The target is a fibronectin type-III domain-containing protein from Acidobacteriota. Its binding site combines a helical face, where hydrophobic side chains sit among polar ones, with a beta sheet whose edge is open to backbone pairing.

Target sequence: MATKVSLGFAKLSDMELDNFAQSVVDALTGNATYPQPPVTLANLQAAKDDFTTKLAAAQVGGPADTAAKNNSRQTLVGMLRQVAIYVQMNCNNDVALLLGSGFQAQNVNNAQVPLTRPEGLVIKNGTSGQLVARVNPVKNTSMYEGRAKDDTGDWQPSIFTGDSQHIIFNGLTPGKTYTVQVRALGGSTGQSDWSDPSSHMAM

The starting design is a 76-residue minibinder: SDKELAKRVSALYAELQEKGYSQEEIFRRVNELAKANGKQLQESEKDPEGLDDFTAAEKRLGKFLQIIFSFMRYLQ

The two are predicted to dock like this:
């Protein structure tokens, strides 16, 4: 079972959430694993600071102050959820890297393993000039690279996708036979060998 | 080279993020740069693993993040 980022922060008390958000900002600052969060650390810090201010005002204020604090909380949690997506996609299925983001883990996965070459390559026709390849999923893969060469040996542009079942080669010449290979690509684990080749005529 | 492309993709991502582009728009611009260099990124029909507890909109964000950052790591 893959390591998952916990979303439990959405249920924290206001004070716990305030501290948690700061710990995430601090953990991501200068963190080489997570260089470009989809919410900038400056914006995350600003949302946390706004929440801190609104929380203090709500402790001594009335219903309007509580509503302002709740709105600020909702914004902060939304930003944290976006950052959590980013961490999930970039922790390379490594619990230590996940925890290094300041987030908590929900499940513990198997140990990190080398990427294996894809097996079960099947090619079929899509729309005119299109071949669709699929392979059996490779564990711990972050994406797949597909390549195709025509019957003269010229390689087409490589295809990069996260979807092992829909590796799509467009702009092929109907009537020509293409030889396709696929490999698995990981973050820190490098890349697999190319699959066994398989050939198919574009239509 | 792939290392030069990696620098260009990273710089483009940072610029567009600062200008407020959505991750889908950034994906499209990164893909244009990739195509100019003999590579093509493809949007996945399936959601990324590990996002079961996220909304549909958040899972769509995850699709673009997965391929953009996996591609950047690959190029390095």

The binder lays a short strand against target Ser158 and Phe160, while a long loop and its third helix cover the region around target Ile85 and Met89. Each mutant is built on, and compared with, the best design so far, called the template. All structures and outcomes here come from computed predictions of the interface, not from measurements.

The first mutant is E45N. Binder Glu45, in the loop, rests against target His166 and hydrogen-bonds through its backbone to target Asp163. The predicted consequence for complex formation is no real difference, and the template stays. Asparagine gives up the histidine contact but keeps the backbone bond, suggesting that the glutamate side chain adds little.

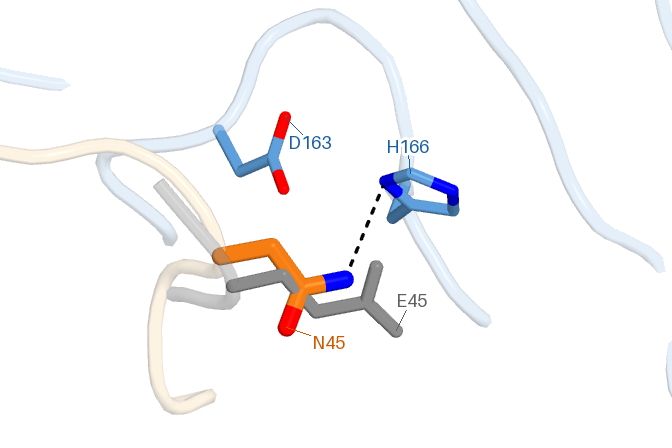
E45N beside target Asp163 and His166, with the old side chain in gray, the new one in orange and target residues in blue. In every panel, a dashed line is a polar contact in that particular model; the text follows the consensus of the predictions, so the two can differ.

D53E/F54Y/L65F spans the loop and third helix. Binder Asp53 forms a salt bridge with target Lys4, Phe54 touches target Leu7, Arg81 and Ile85, and Leu65 meets target Pro38 and Tyr86. This mutant is predicted to bind better and becomes the template. Phe65 adds a contact with target Ile85, Tyr54 keeps Leu7 and Ile85, and Glu53 only grazes the surface as binder Asp52 takes over the salt bridge. Fuller hydrophobic packing may explain the gain, though no single change can be credited.

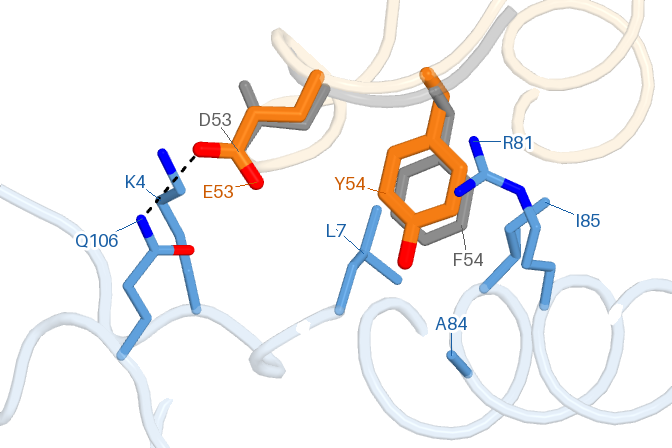
F54Y and D53E with target Lys4, Leu7, Arg81, Ile85 and Gln106.

S70H replaces a third-helix serine that hydrogen-bonds to target Ser142 and lies against Met143. Modelled binding deteriorates. Histidine bonds to the backbone of target Met89 instead of Ser142, and neighboring binder Phe71 loses touch with Met143. The ring is probably too bulky for this spot.

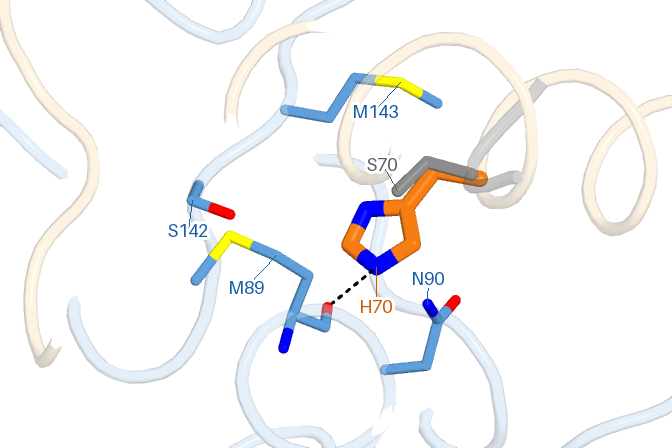
S70H among target Met89, Asn90, Ser142 and Met143.

E58D/Y74F alters both ends of that helix. Binder Glu58 pairs with target Arg81 and touches Ile85, while Tyr74 lies on target Met143, Phe160 and Leu185 and hydrogen-bonds to Arg183. The computed result is a large loss. Asp58 keeps both partners, Phe74 loses Met143 and Arg183, and binder Leu51 leaves target Ile85. The shorter acid may hold its salt bridge at the expense of nearby packing, but this pair alone cannot assign the blame.

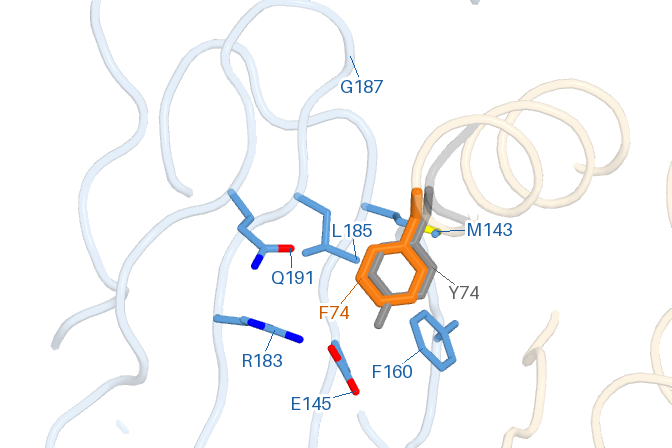
Y74F with target Met143, Phe160, Arg183 and Leu185.

G38E/D52P changes two binder loop residues: Gly38, whose backbone pairs with target Ser158, and Asp52, the partner of target Lys4. Relative to the template, it is expected to bind far worse. No reliable bound arrangement emerges, so there are no new contacts to read. Glycine allows unusual backbone angles and proline restricts them, so either change could distort the loops.

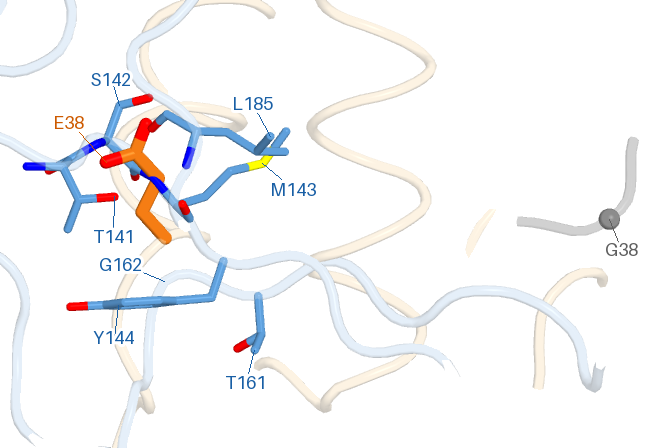
G38E laid onto the template's pose, with target Ser142, Met143, Tyr144 and Thr161.

I67P falls in the middle of the third helix, where binder Ile67 touches target Phe160 and Thr161. Predicted binding deteriorates sharply, and the binder cannot be placed with confidence. Proline lacks the amide hydrogen that a helix needs, so it probably disrupts this central part of the interface.

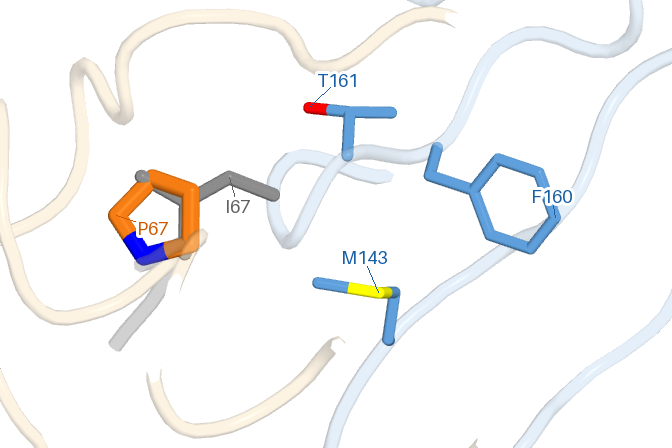
I67P near target Met143, Phe160 and Thr161.

Next is Q40F/Y74N. Binder Gln40, in the strand, pairs with the backbone of target Ser158 and Phe160 and leans on Ile159, while binder Tyr74 covers the patch around target Phe160 and Leu185. The predicted effect is a large loss, with no trustworthy pose. A small, polar asparagine seems a poor cover for that hydrophobic patch, although the new ring in the strand could also interfere.

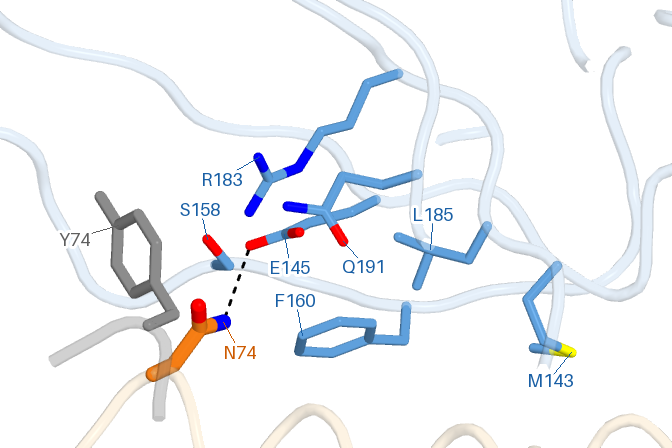
Y74N with target Met143, Phe160, Arg183 and Leu185.

Y13R/Y54F/T55S involves the first helix, where binder Tyr13 rests on target Gln36, and the loop, where Tyr54 touches target Leu7 and Ile85 and binder Thr55 has no steady partner. The mutant is predicted to bind far worse, and its placement is uncertain. Phenylalanine at 54 gives a defined complex in the starting design, so suspicion leans toward the other two changes.

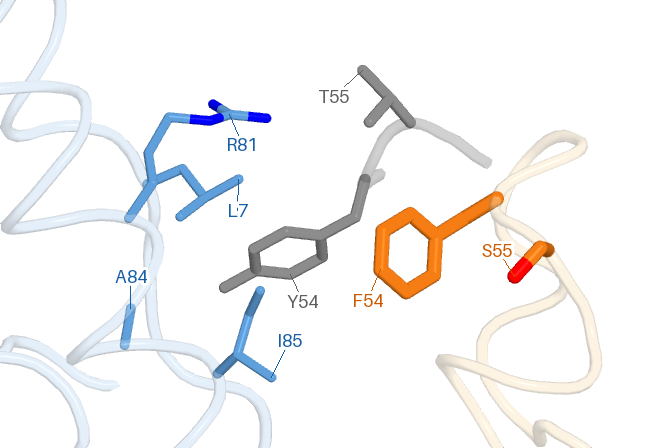
Y54F and T55S laid onto the template's pose, near target Leu7, Arg81, Ala84 and Ile85.

In S44N/R73E, the binder's loop residue Ser44 only brushes target Thr161 through Asp163, while Arg73, in the third helix, hydrogen-bonds to target Asn90 and touches Gly187. Computed binding declines. Asn44 bonds to the backbone of target His166 and Glu73 pairs with target Lys4, but the Asn90 bond disappears, as do those between binder Ser10 and target Gln36. The new salt bridge apparently does not repay these losses.

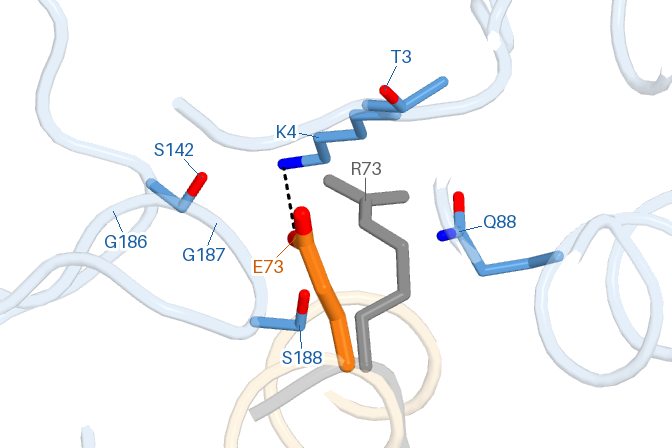
R73E with target Lys4, Gln88 and Gly187, the template laid onto the new pose.

Q17F/R73Q replaces the same arginine along with binder Gln17, a first-helix residue that hydrogen-bonds to the backbone of target Pro38. The modelled consequence is a loss. The binder shifts, with Phe17 against target Gly78 and Gln82, and Gln73 bonding to target Val5 and Gln88. Removing polar anchors may let it slide into a less favorable position.

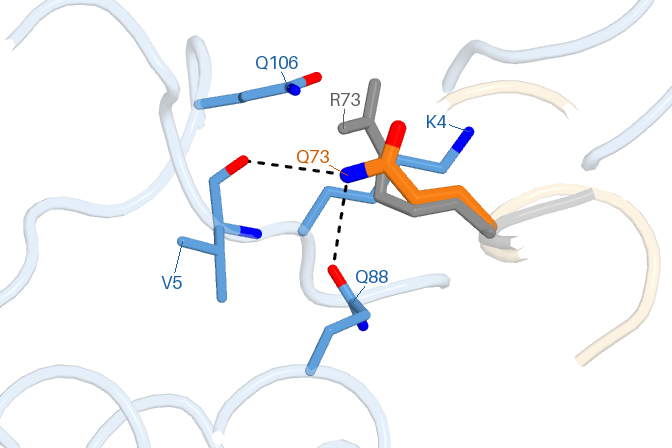
R73Q with target Lys4, Val5 and Gln88, the template laid onto the new pose.

Q17N/Y74F shortens the amide that reaches target Pro38 and removes the hydroxyl that reaches target Arg183. It is expected to bind better than the template, and both changes carry forward. Asn17 keeps the bond to Pro38, and Phe74 stays on target Phe160 and Leu185 without Met143 or Arg183. No new contact explains the gain. It does suggest that the hydroxyl is dispensable, and that E58D was the likelier problem in E58D/Y74F.

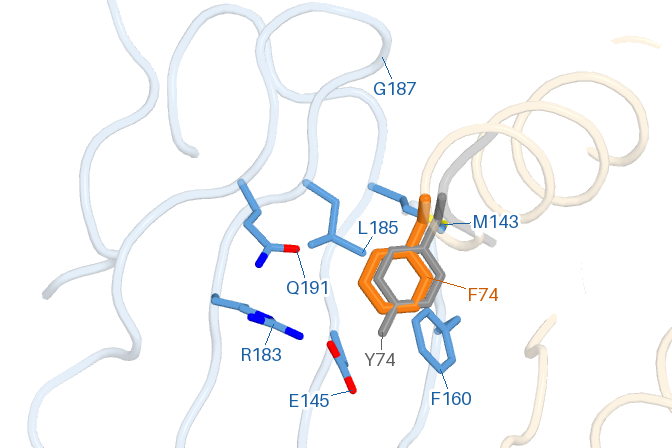
Y74F beside target Met143, Phe160, Arg183 and Leu185.

Q40V changes only the strand glutamine that pairs with target Ser158 and Phe160 and touches Ile159. Predicted binding improves, making this the new template. Valine keeps all those contacts, and binder Ser44 settles against target Asp163. Beta-branched residues favor strand geometry, so valine plausibly steadies the pairing while giving Ile159 a compact hydrophobic neighbor.

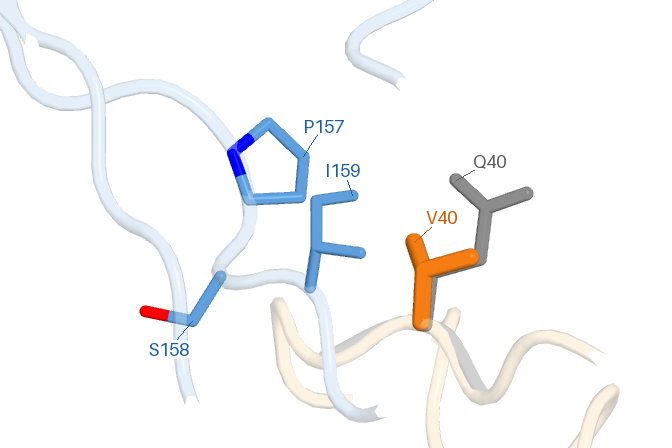
Q40V alongside target Pro157, Ser158 and Ile159.

F65Y/I67T/F74I changes three hydrophobic residues of the third helix. Phe65 touches target Pro38, Ile85 and Tyr86, Ile67 touches target Thr161, and Phe74 covers target Phe160 and Leu185. The computed outcome is a large loss. Tyr65 retains only Pro38 and Thr67 hardly reaches the target, whereas Ile74 still covers its patch. Adding hydroxyls to a greasy face may be the main cost, though the changes are not separated.

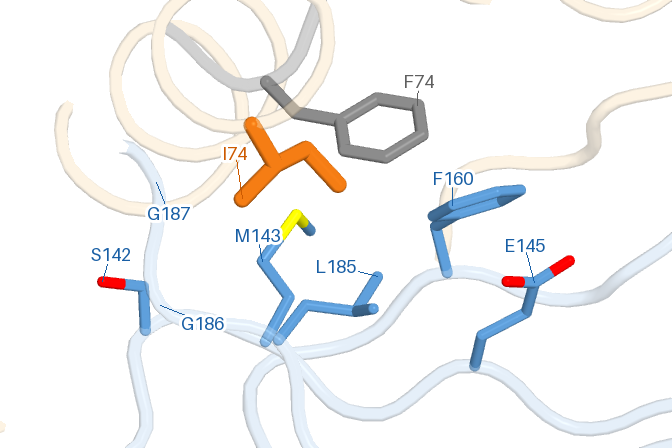
F74I with target Met143, Phe160 and Leu185.

E49T/F65M replaces that same Phe65 and binder Glu49, a loop residue that skims target Gln88 and Met89. The mutant is predicted to bind worse. Met65 keeps the ring's partners, and Thr49 gains contacts with target Ile85 and Gln88, but binder Gln42, Ser44 and Glu45 lose contacts around target Thr161 and Asp163. The loop may be gaining in one place at the expense of another, or flexible methionine may pack less snugly.

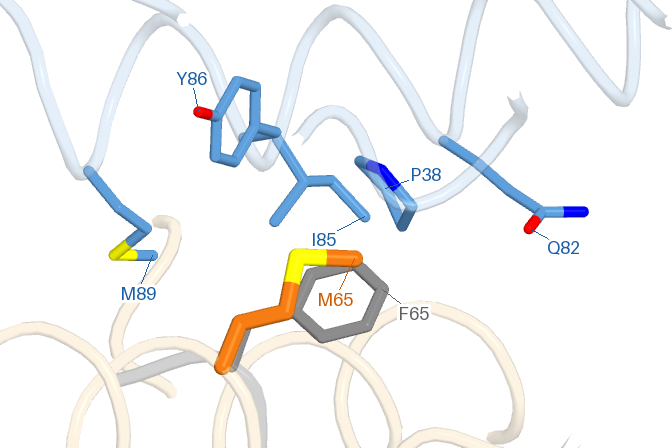
F65M among target Pro38, Ile85 and Tyr86.

E53S shortens binder Glu53, which in the current template hydrogen-bonds from the loop to target Gln106. Modelled binding weakens. Serine makes only glancing contact with target Leu7 and Arg81, and is presumably too short to reach Gln106.

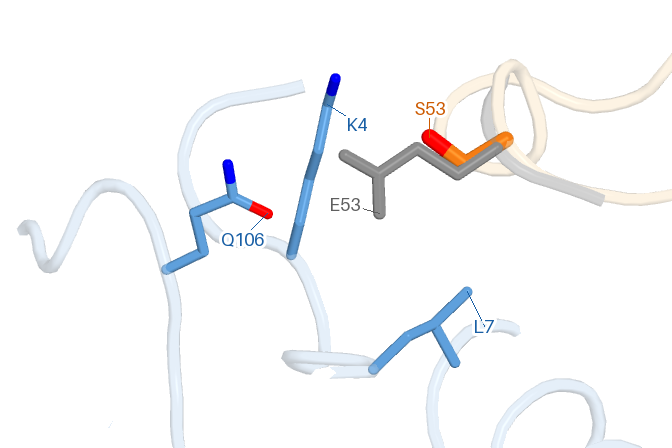
E53S near target Lys4, Leu7 and Gln106.

R73L swaps out binder Arg73, now hydrogen-bonded to target Asn90 and the backbone of Met89. The predicted effect on complex formation is a loss. Leucine merely rests against target Gly187. Since its side chain cannot donate hydrogen bonds, this single change supports the idea that the arginine is a polar anchor.

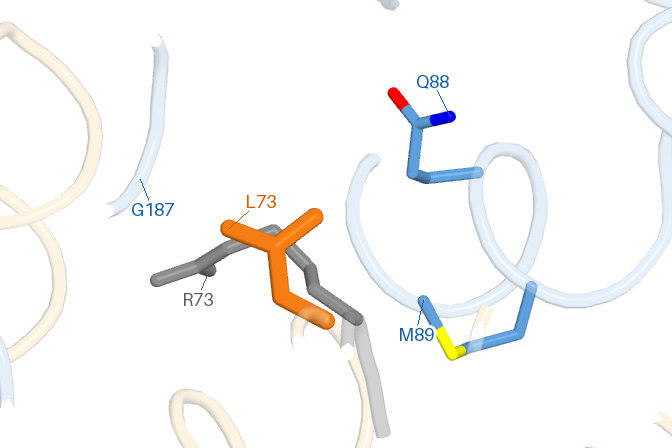
R73L with target Gln88, Met89 and Gly187, the template laid onto the new pose.

Q66H/S70H puts histidines on successive turns of the third helix. Binder Gln66 touches target Met89 and bonds to the backbone of Ser142, while Ser70 sits against target Met143. This mutant is expected to bind far worse. His66 keeps the bond but loses Met89, His70 contacts Ser142 and Met143, and the whole binder moves. The rings probably crowd this junction, in line with S70H alone.

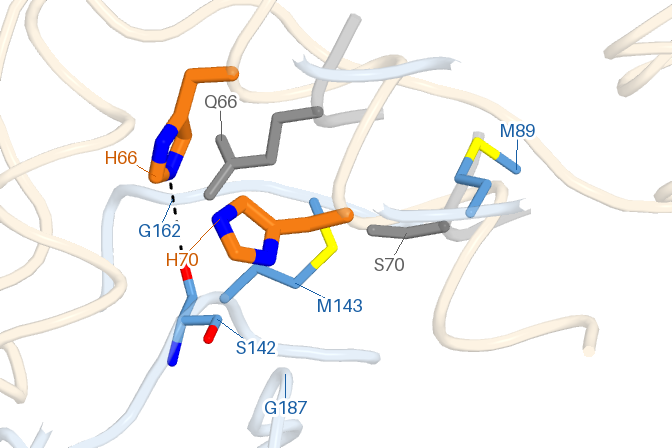
Q66H and S70H with target Met89, Ser142 and Met143.

Q66L changes just the glutamine that spans target Met89 and Ser142. Computed binding deteriorates greatly. Leucine loses both partners and meets target Ile85 as the binder shifts, and contacts as distant as binder Ser10 with target Gln36 suffer. Glutamine seems to hold the binder in register by linking the two halves of the site.

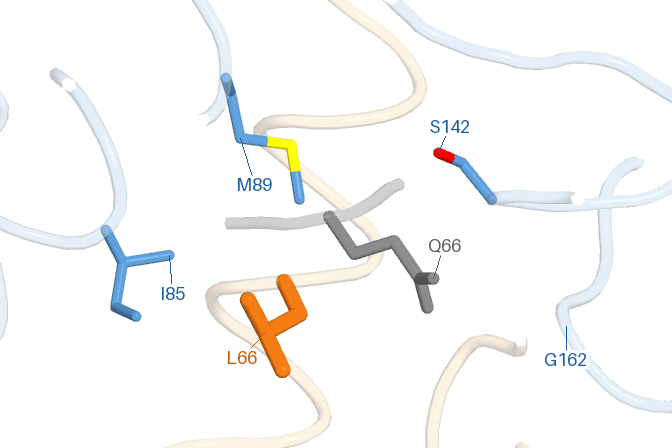
Q66L with target Ile85, Met89, Ser142 and Gly162.

The best design overall is the template established by Q40V, carrying Q17N/Q40V/D53E/F54Y/L65F/Y74F. It is predicted to bind far better than the start, with a confidently modelled interface.

Final sequence: SDKELAKRVSALYAELNEKGYSQEEIFRRVNELAKANGKVLQESEKDPEGLDEYTAAEKRLGKFFQIIFSFMRFLQ

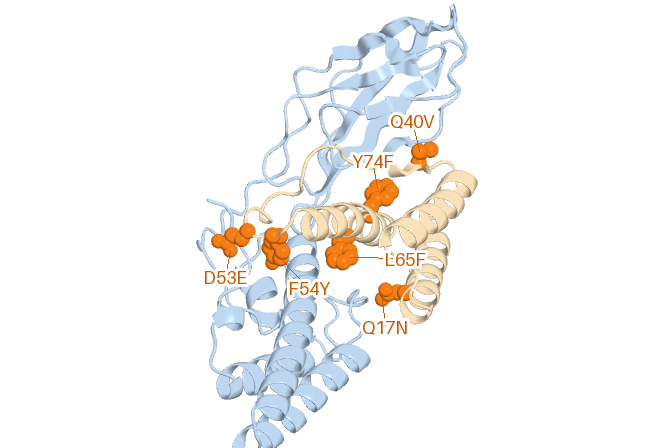
The final complex, with the target in pale blue, the binder in pale orange and side chains that differ from the start as orange spheres.

The predictions favor a binder that holds both halves of this site. At the sheet, they favor backbone pairing from binder residues 38 to 42 with target Ser158 and Phe160, a compact strand-forming valine at 40, and a hydrophobic ring at 74 over target Phe160 and Leu185. On the helical face, the favored combination surrounds target Ile85 with binder Leu51, Tyr54 and Phe65, although several of these choices were only tested together.

Around that packing, the predictions favor polar side chains of suitable reach: binder Asn17 to the backbone of target Pro38, Asp52 to target Lys4, Glu53 to target Gln106, Glu58 to target Arg81, Gln66 to target Ser142 and Arg73 to target Asn90. They disfavor bulk at binder position 70, proline within the third helix, and leucine in place of the anchors at 66 and 73. Combinations that make the hydrophobic positions 65, 67 or 74 more polar also fare poorly, as do changes that gain a local contact while pulling the binder out of register.